User: The target is a carrier domain-containing protein from Pseudomonadota.

Target sequence: MYISVIEKIFKDVMYISEDTKIDVNKSLFLDYDMTSIDFIDFSFELKKNLNIDITPDTLWPINKMATLEENYSFKDKKWTHEGIFRLNRQLKFSDKVVINDSKIEFKELYKYFTIYYINQKLIHSLQNSE

Starting minibinder: MSELEERAERLASMIDGEFLQSLIDEYGGRPIDEDFENDPELDREIKELLSAKFSELTDDPELAKAAASLFADLLKEKVRRKRRAAAQ

A model of the two together, with the target as the first chain:
Amino acid sequence: MYISVIEKIFKDVMYISEDTKIDVNKSLFLDYDMTSIDFIDFSFELKKNLNIDITPDTLWPINKMATLEENYSFKDKKWTHEGIFRLNRQLKFSDKVVINDSKIEFKELYKYFTIYYINQKLIHSLQNSE
Amino acid sequence: MSELEERAERLASMIDGEFLQSLIDEYGGRPIDEDFENDPELDREIKELLSAKFSELTDDPELAKAAASLFADLLKEKVRRKRRAAAQ
Repeated sequence: MYISVIEKIFKDVMYISEDTKIDVNKSLFLDYDMTSIDFIDFSFELKKNLNIDITPDTLWPINKMATLEENYSFKDKKWTHEGIFRLNRQLKFSDKVVINDSKIEFKELYKYFTIYYINQKLIHSLQNSE
Repeated sequence: MSELEERAERLASMIDGEFLQSLIDEYGGRPIDEDFENDPELDREIKELLSAKFSELTDDPELAKAAASLFADLLKEKVRRKRRAAAQ
């Protein structure tokens, strides 16, 4: 269980008061205004504080899939068949979301970047890192 | 937000944390918000450095330039927020 540690690191990165409660089911991007730089900083602090091999691209691979994987995951404003498959593998950490719409907006996807998602992803990563 | 701006935002999020930390360390001890706004040569130098960095990630020069500009703006705001937090 990493929820308390993730919340503390997030508040430290965002300069949010320790007394502020963070809803584990709300989007860190949309509901708490995390910028690209805040996201990088947060990923780095997770890596350091938990001594794990995590990067922005492993924490939230959707940005790389949509930006750098032309024709494999994302093409002409649409997710490819492989892209949809990979989205669903990634979003399973957000409580079994099923994406069927190849034109789904990134704003809709950003809703799933939550403390709950990160906790589930860390649990999975640490179980497999023996 | 335009398509280019959305792509730039996503690309800006792909910078490694060690690189970001080195920028914050190098510029965090200065009034970086004043330096960016009141020193056009420093602003240009930072954006050129960032553009070269993003060109390692994409072959699209307009995207690299847009990401560099966005990252520079966000870096300035991040350092500003850090200084405010440290003063409390």

Advisor: All structures and binding outcomes here are predicted by computation rather than measured.

User: What happens to the binder with phenylalanine in place of Arg10, leucine in place of Gly17, tyrosine in place of Leu20 and tryptophan in place of Phe71?

Advisor: Predicted affinity is far lower, and no reliable complex emerges. In the parent sequence, Arg10 on helix 1 hydrogen-bonds to target Thr67, while Leu20 on helix 2 and Phe71 on helix 4 cover target Ile37. Larger side chains may crowd that hydrophobic patch.

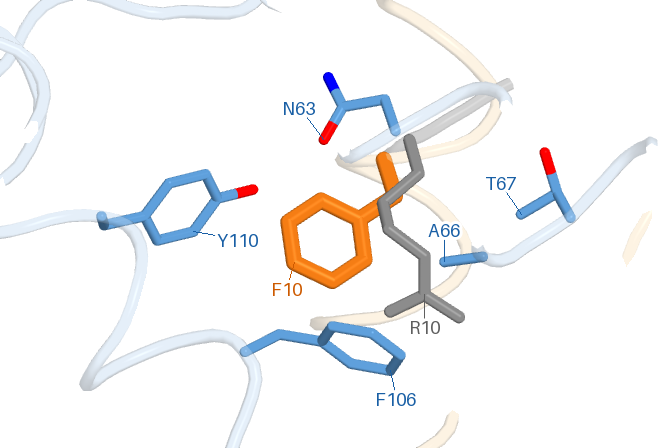
Phenylalanine in place of Arg10 near target Asn63, Thr67 and Phe106, with the old side chain gray, the new orange and the target blue. Here and below, any dashes link polar atoms that lie close in one sampled model; the text counts only contacts that most of the models share.

User: And aspartate in place of Glu9, asparagine in place of Gly17 and arginine in place of Lys78?

Advisor: This mutant has much lower predicted affinity. On helix 4, Arg78 keeps lysine's salt bridges to target Asp38 and Asp41 but leaves target Tyr15. Asn17 presses against target Phe44, which binder Glu18 loses, so the added bulk may disturb the fit.

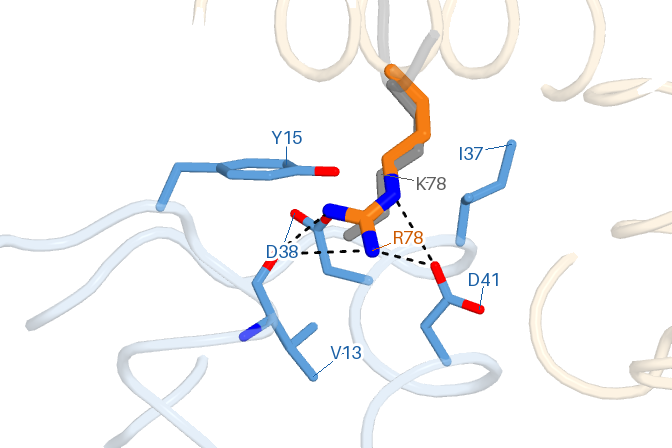
Arginine in place of Lys78, with target Tyr15, Asp38 and Asp41.

User: What about methionine in place of Ser13, alanine in place of Leu57, phenylalanine in place of Leu63 and asparagine in place of Ala85?

Advisor: Predicted affinity falls sharply. Met13 on helix 1 reaches target Phe29 but cannot make serine's hydrogen bond to target Asn63. Binder Leu11 and Leu74 also lose contacts, so the cause may be spread out.

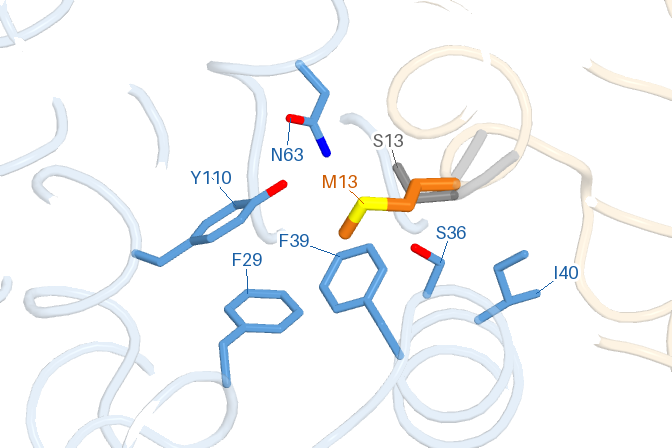
Methionine in place of Ser13, with target Phe29, Phe39 and Asn63.

User: Next, asparagine in place of Arg10, serine in place of Ala12, glutamine in place of Leu57 and proline in place of Lys82?

Advisor: Predicted affinity is far lower. Asn10 and Ser12 make new hydrogen bonds, but the shorter Asn10 loses target Ala66 and Phe106. Proline may distort helix 4, where Lys78 loses its bond to the backbone of target Val13.

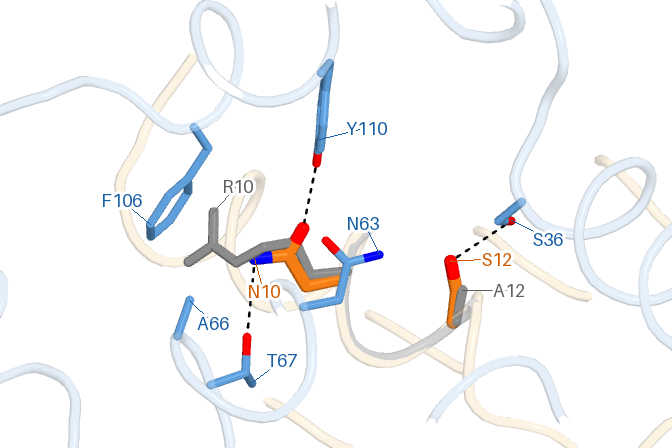
Asparagine in place of Arg10 and serine in place of Ala12, with target Ser36, Thr67 and Tyr110.

User: How about aspartate in place of Glu9, glycine in place of Ser13, glutamine in place of Met14 and leucine in place of Ile24?

Advisor: Predicted affinity is about the same, so the parent sequence stays. Gly13 gives up serine's contacts, and Gln14 covers less of the target than methionine. New hydrogen bonds, from Asp9 to target Ser36 and Gln14 to target Thr67, may compensate.

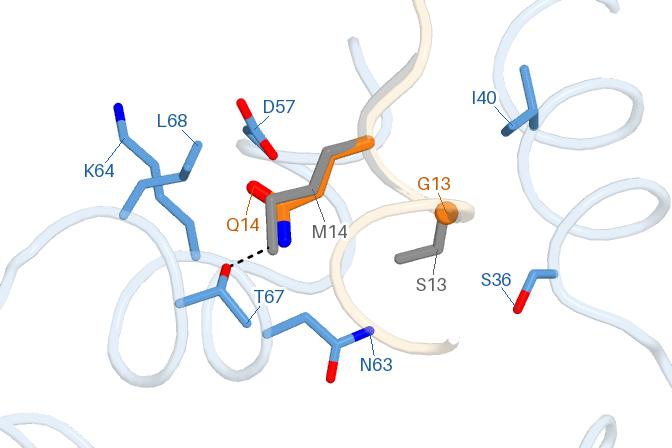
Glutamine in place of Met14 and glycine in place of Ser13, with target Ser36, Thr67 and Leu68.

User: What of arginine in place of Glu9, tyrosine in place of Arg10 and glutamate in place of Leu63?

Advisor: The mutant has lower predicted affinity. Arg9 lets go of target Ser36, and Tyr10 trades target Asn63, Ala66 and Phe106 for Leu68. Binder Gln21 gains hydrogen bonds, apparently too little to make up the loss.

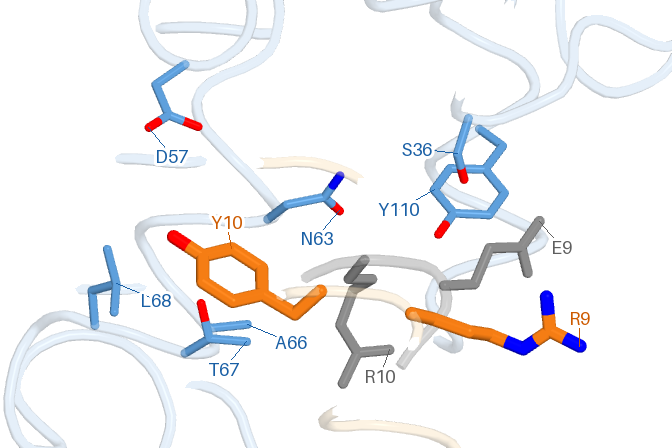
Tyrosine in place of Arg10 and arginine in place of Glu9, with target Ser36, Thr67 and Leu68.

User: And tyrosine in place of Glu3, leucine in place of Arg10, leucine in place of Phe71 and alanine in place of Leu75?

Advisor: Predicted affinity hardly moves, and nothing is kept. Tyr3 touches target Lys77 without the old salt bridge, and Ala75 only grazes target Ile37, which Leu71 still covers. Leu10 rests against target Phe106 and Tyr110, suggesting that position 10 can manage without a charge.

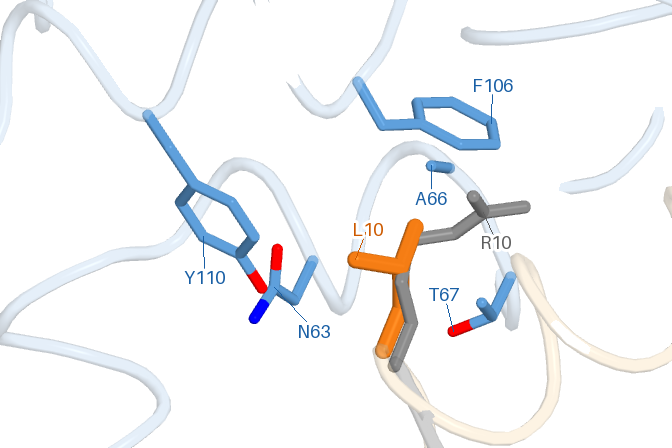
Leucine in place of Arg10, with target Asn63, Phe106 and Tyr110.

User: What about tyrosine in place of Arg10, valine in place of Leu20, arginine in place of Lys78 and tyrosine in place of Lys82?

Advisor: Predicted affinity drops steeply, with no dependable binding pose. The parent's Leu20 and Lys78 both meet target Ile37 and Asp41, and Lys82 lies against target Tyr15. Reshaping them together may spoil that shared surface.

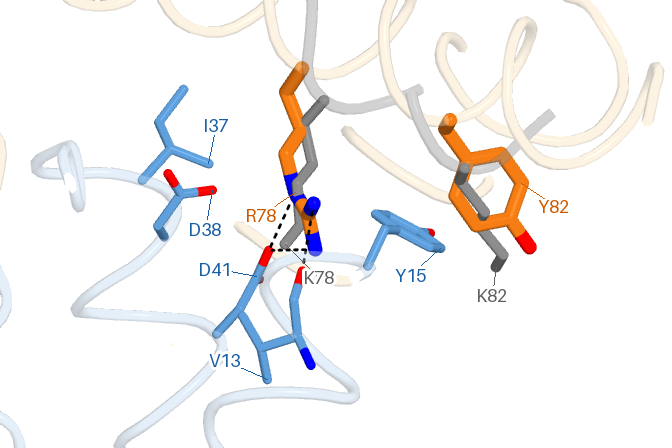
Arginine in place of Lys78 and tyrosine in place of Lys82, with target Tyr15, Asp38 and Asp41.

User: Then glutamate in place of Arg10, arginine in place of Glu18 and serine in place of Arg81?

Advisor: Predicted affinity is much lower. Glu10 loses the hydrogen bond to target Thr67, while Arg18 still touches target Phe44. On helix 4, neutral Ser81 forfeits the salt bridge to target Asp38, a plausible cost beside an acidic patch.

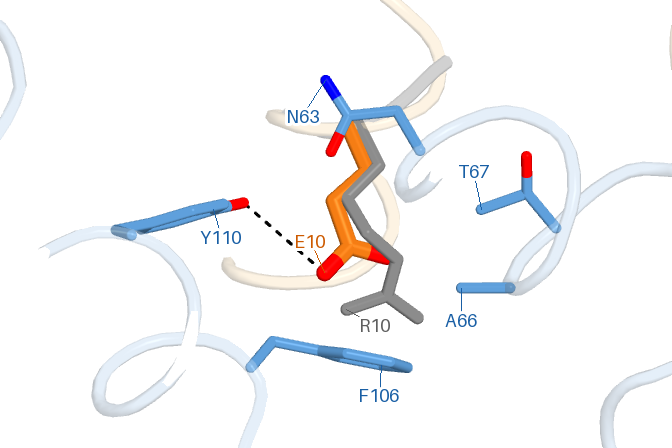
Glutamate in place of Arg10, with target Asn63, Thr67 and Phe106.

User: How about glutamate in place of Leu63, isoleucine in place of Leu74 and arginine in place of Lys82?

Advisor: The result is far lower predicted affinity. Ile74 keeps target Thr35 and Ile37, and Arg82 keeps target Tyr15, yet binder Glu9 and Ser13 lose their hydrogen bonds. Leu63 on helix 4 scarcely meets the target, so it may instead support the binder's fold.

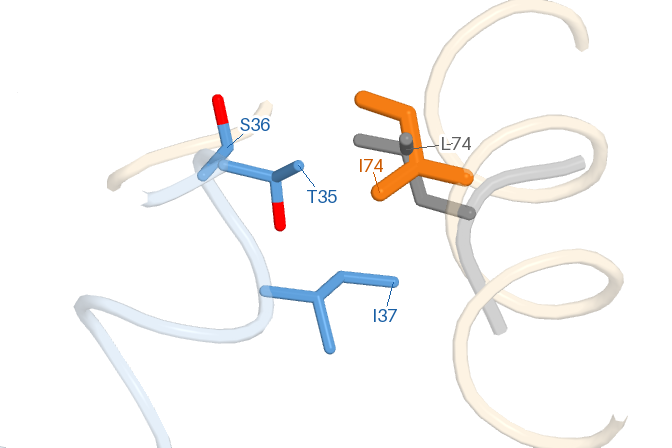
Isoleucine in place of Leu74, with target Thr35, Ser36 and Ile37.

User: And methionine in place of Arg10, phenylalanine in place of Asp16, valine in place of Leu20 and asparagine in place of Leu75?

Advisor: Predicted affinity is far lower, and the binder cannot be placed with confidence. Both leucines touch target Ile37 in the parent sequence. Shorter valine and polar asparagine probably cover it poorly, though the mutations at position 10 and loop position 16 could contribute.

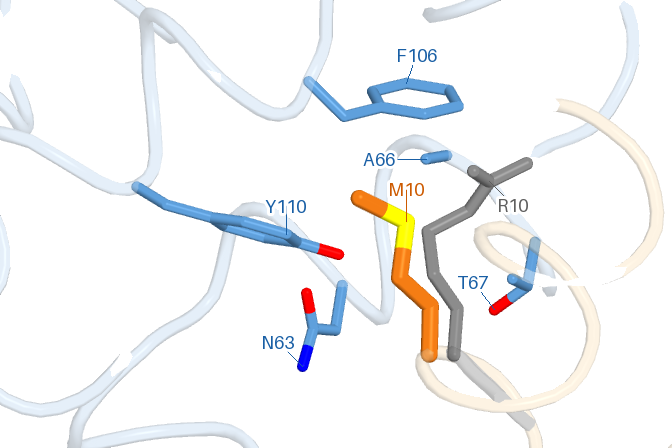
Methionine in place of Arg10, with target Asn63, Thr67 and Phe106.

User: What of valine in place of Leu20, valine in place of Leu63 and isoleucine in place of Leu74?

Advisor: Predicted affinity is much lower. Val20 retains target Ile40 but no longer reaches Ile37 or Asp41. Although Ile74 keeps its contacts, all the new residues branch close to the backbone, which suits helices less well than leucine does.

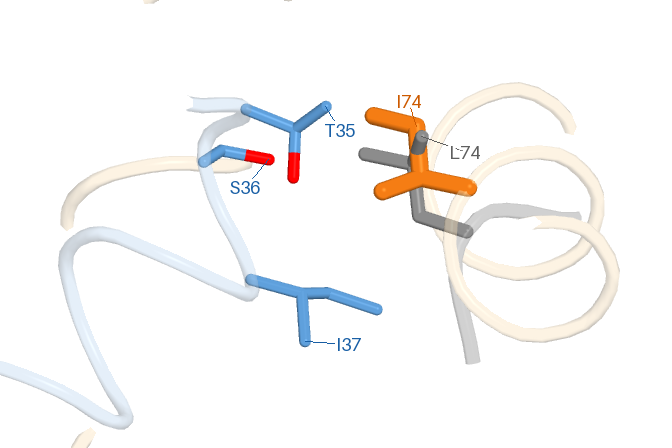
Isoleucine in place of Leu74, with target Thr35, Ser36 and Ile37.

User: Next, aspartate in place of Glu9, glutamine in place of Met14, methionine in place of Ile15 and glutamate in place of Asp73?

Advisor: Predicted affinity is higher, and this mutant becomes the parent sequence. Asp9 bonds to target Ser36 through its side chain instead of its backbone, and Gln14 retains target Lys64 and Leu68. Met15, in a loop, only brushes the target, and Glu73 makes no lasting contact. These contacts don't explain the gain.

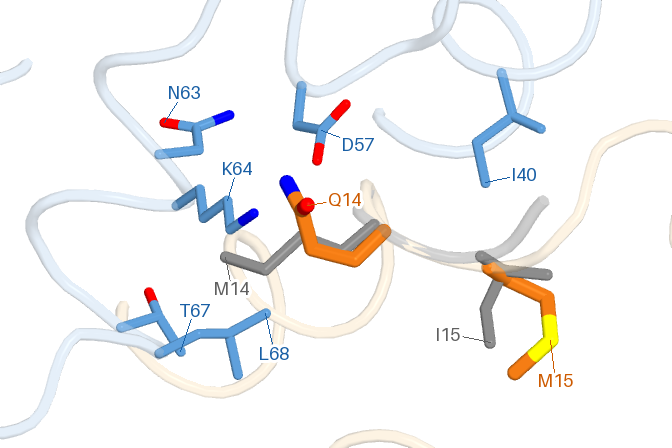
Glutamine in place of Met14 and methionine in place of Ile15, with target Ile40, Lys64 and Leu68.

User: What about glutamine in place of Glu3, tryptophan in place of Ala12, glutamine in place of Lys78 and asparagine in place of Arg81?

Advisor: Predicted affinity falls far below the parent's, with no trustworthy pose. The neutral replacements cannot form the parent's salt bridges to target Lys77, Asp38 and Asp41. Tryptophan may also be too large beside target Ser36 and Ile40.

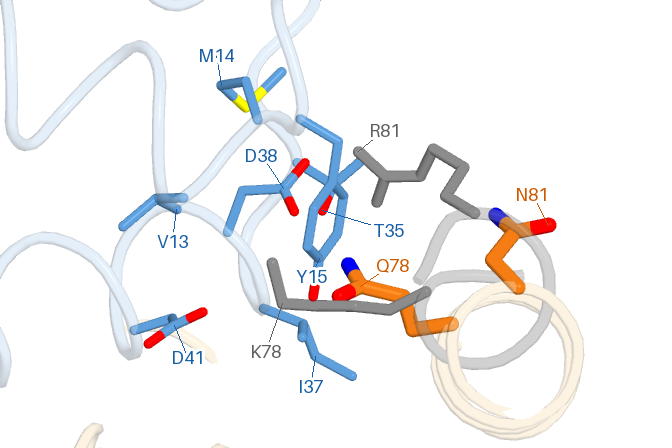
Glutamine in place of Lys78 and asparagine in place of Arg81, overlaid on the parent's pose, with target Tyr15, Asp38 and Asp41.

User: And glycine in place of Ser13, methionine in place of Gln14, serine in place of Asp33 and glutamine in place of Ala86?

Advisor: Predicted affinity is essentially unchanged, so the parent sequence stands. Met14 regains target Asn63 and Thr67, perhaps offsetting the hydrogen bond to Asn63 that Gly13 lacks. Positions 33 and 86 stay clear of the target.

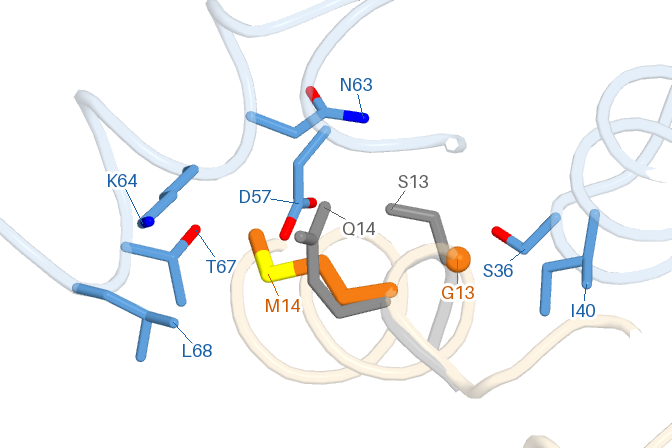
Methionine in place of Gln14 and glycine in place of Ser13, with target Ser36, Asn63 and Thr67.

User: How about alanine in place of Gly17, aspartate in place of Leu57, arginine in place of Lys78 and tyrosine in place of Arg81?

Advisor: This mutant's predicted affinity is far lower. Arg78 keeps its salt bridges but loses target Val13 and Ile37, suggesting that charge alone is insufficient. Tyr81 gives up target Asp38, and Ala17 meets target Phe44 as binder Glu18 loses it.

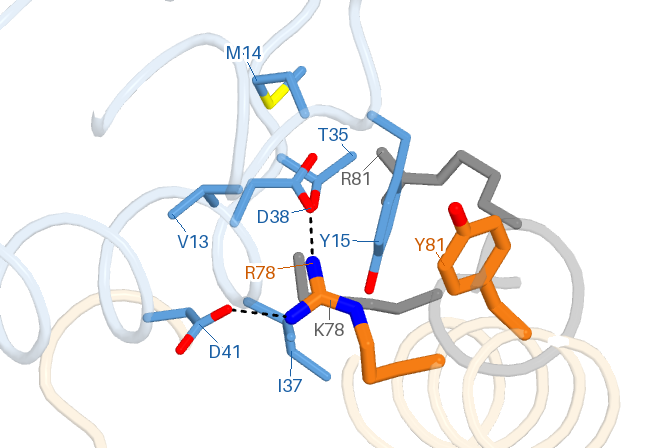
Arginine in place of Lys78 and tyrosine in place of Arg81, with target Val13, Ile37 and Asp38.

User: What of phenylalanine in place of Leu11, lysine in place of Gln21 and methionine in place of Leu57?

Advisor: Predicted affinity is higher, and these mutations are carried forward. Lys21 on helix 2 keeps target Phe44 and adds salt bridges to target Asp41 and Glu45. Phe11 on helix 1 extends from target Thr67 to Leu68, which Met57 on helix 3 only grazes. Better charge pairing and hydrophobic coverage may both help.

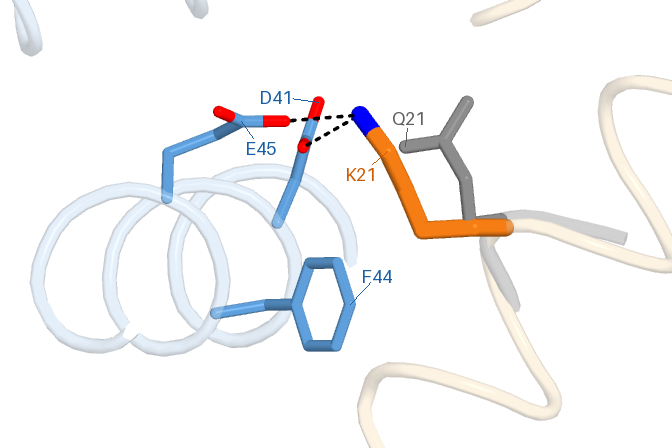
Lysine in place of Gln21, with target Asp41, Phe44 and Glu45.

User: Which design is best overall, and what does this target want?

Advisor: That last mutant has the highest predicted affinity: MSELEERADRFASQMDGEFLKSLIDEYGGRPIDEDFENDPELDREIKELLSAKFSEMTDDPELAKAAASLFAELLKEKVRRKRRAAAQ

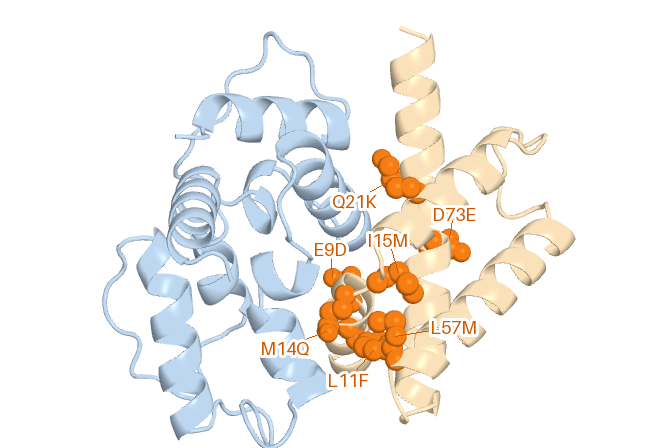
The final complex, with the target pale blue, the binder pale orange and side chains that differ from the start as orange spheres.

The predictions favor lysine at binder positions 21 and 78 and arginine at 81, facing target Asp38, Asp41 and Glu45. They favor hydrophobic cover for target Ile37 from Leu20, Phe71 and Leu74, and for target Thr67 and Leu68 from Phe11. Binder Asp9 and Ser13 supply hydrogen bonds, though glycine appears tolerable at 13, as does leucine at 10 and either methionine or glutamine at 14.

They disfavor enlarging Gly17, shortening Leu20, replacing Leu63 or Lys82, removing the charge at 81, and even arginine at 78. Because the mutations come in groups, each preference remains an inference.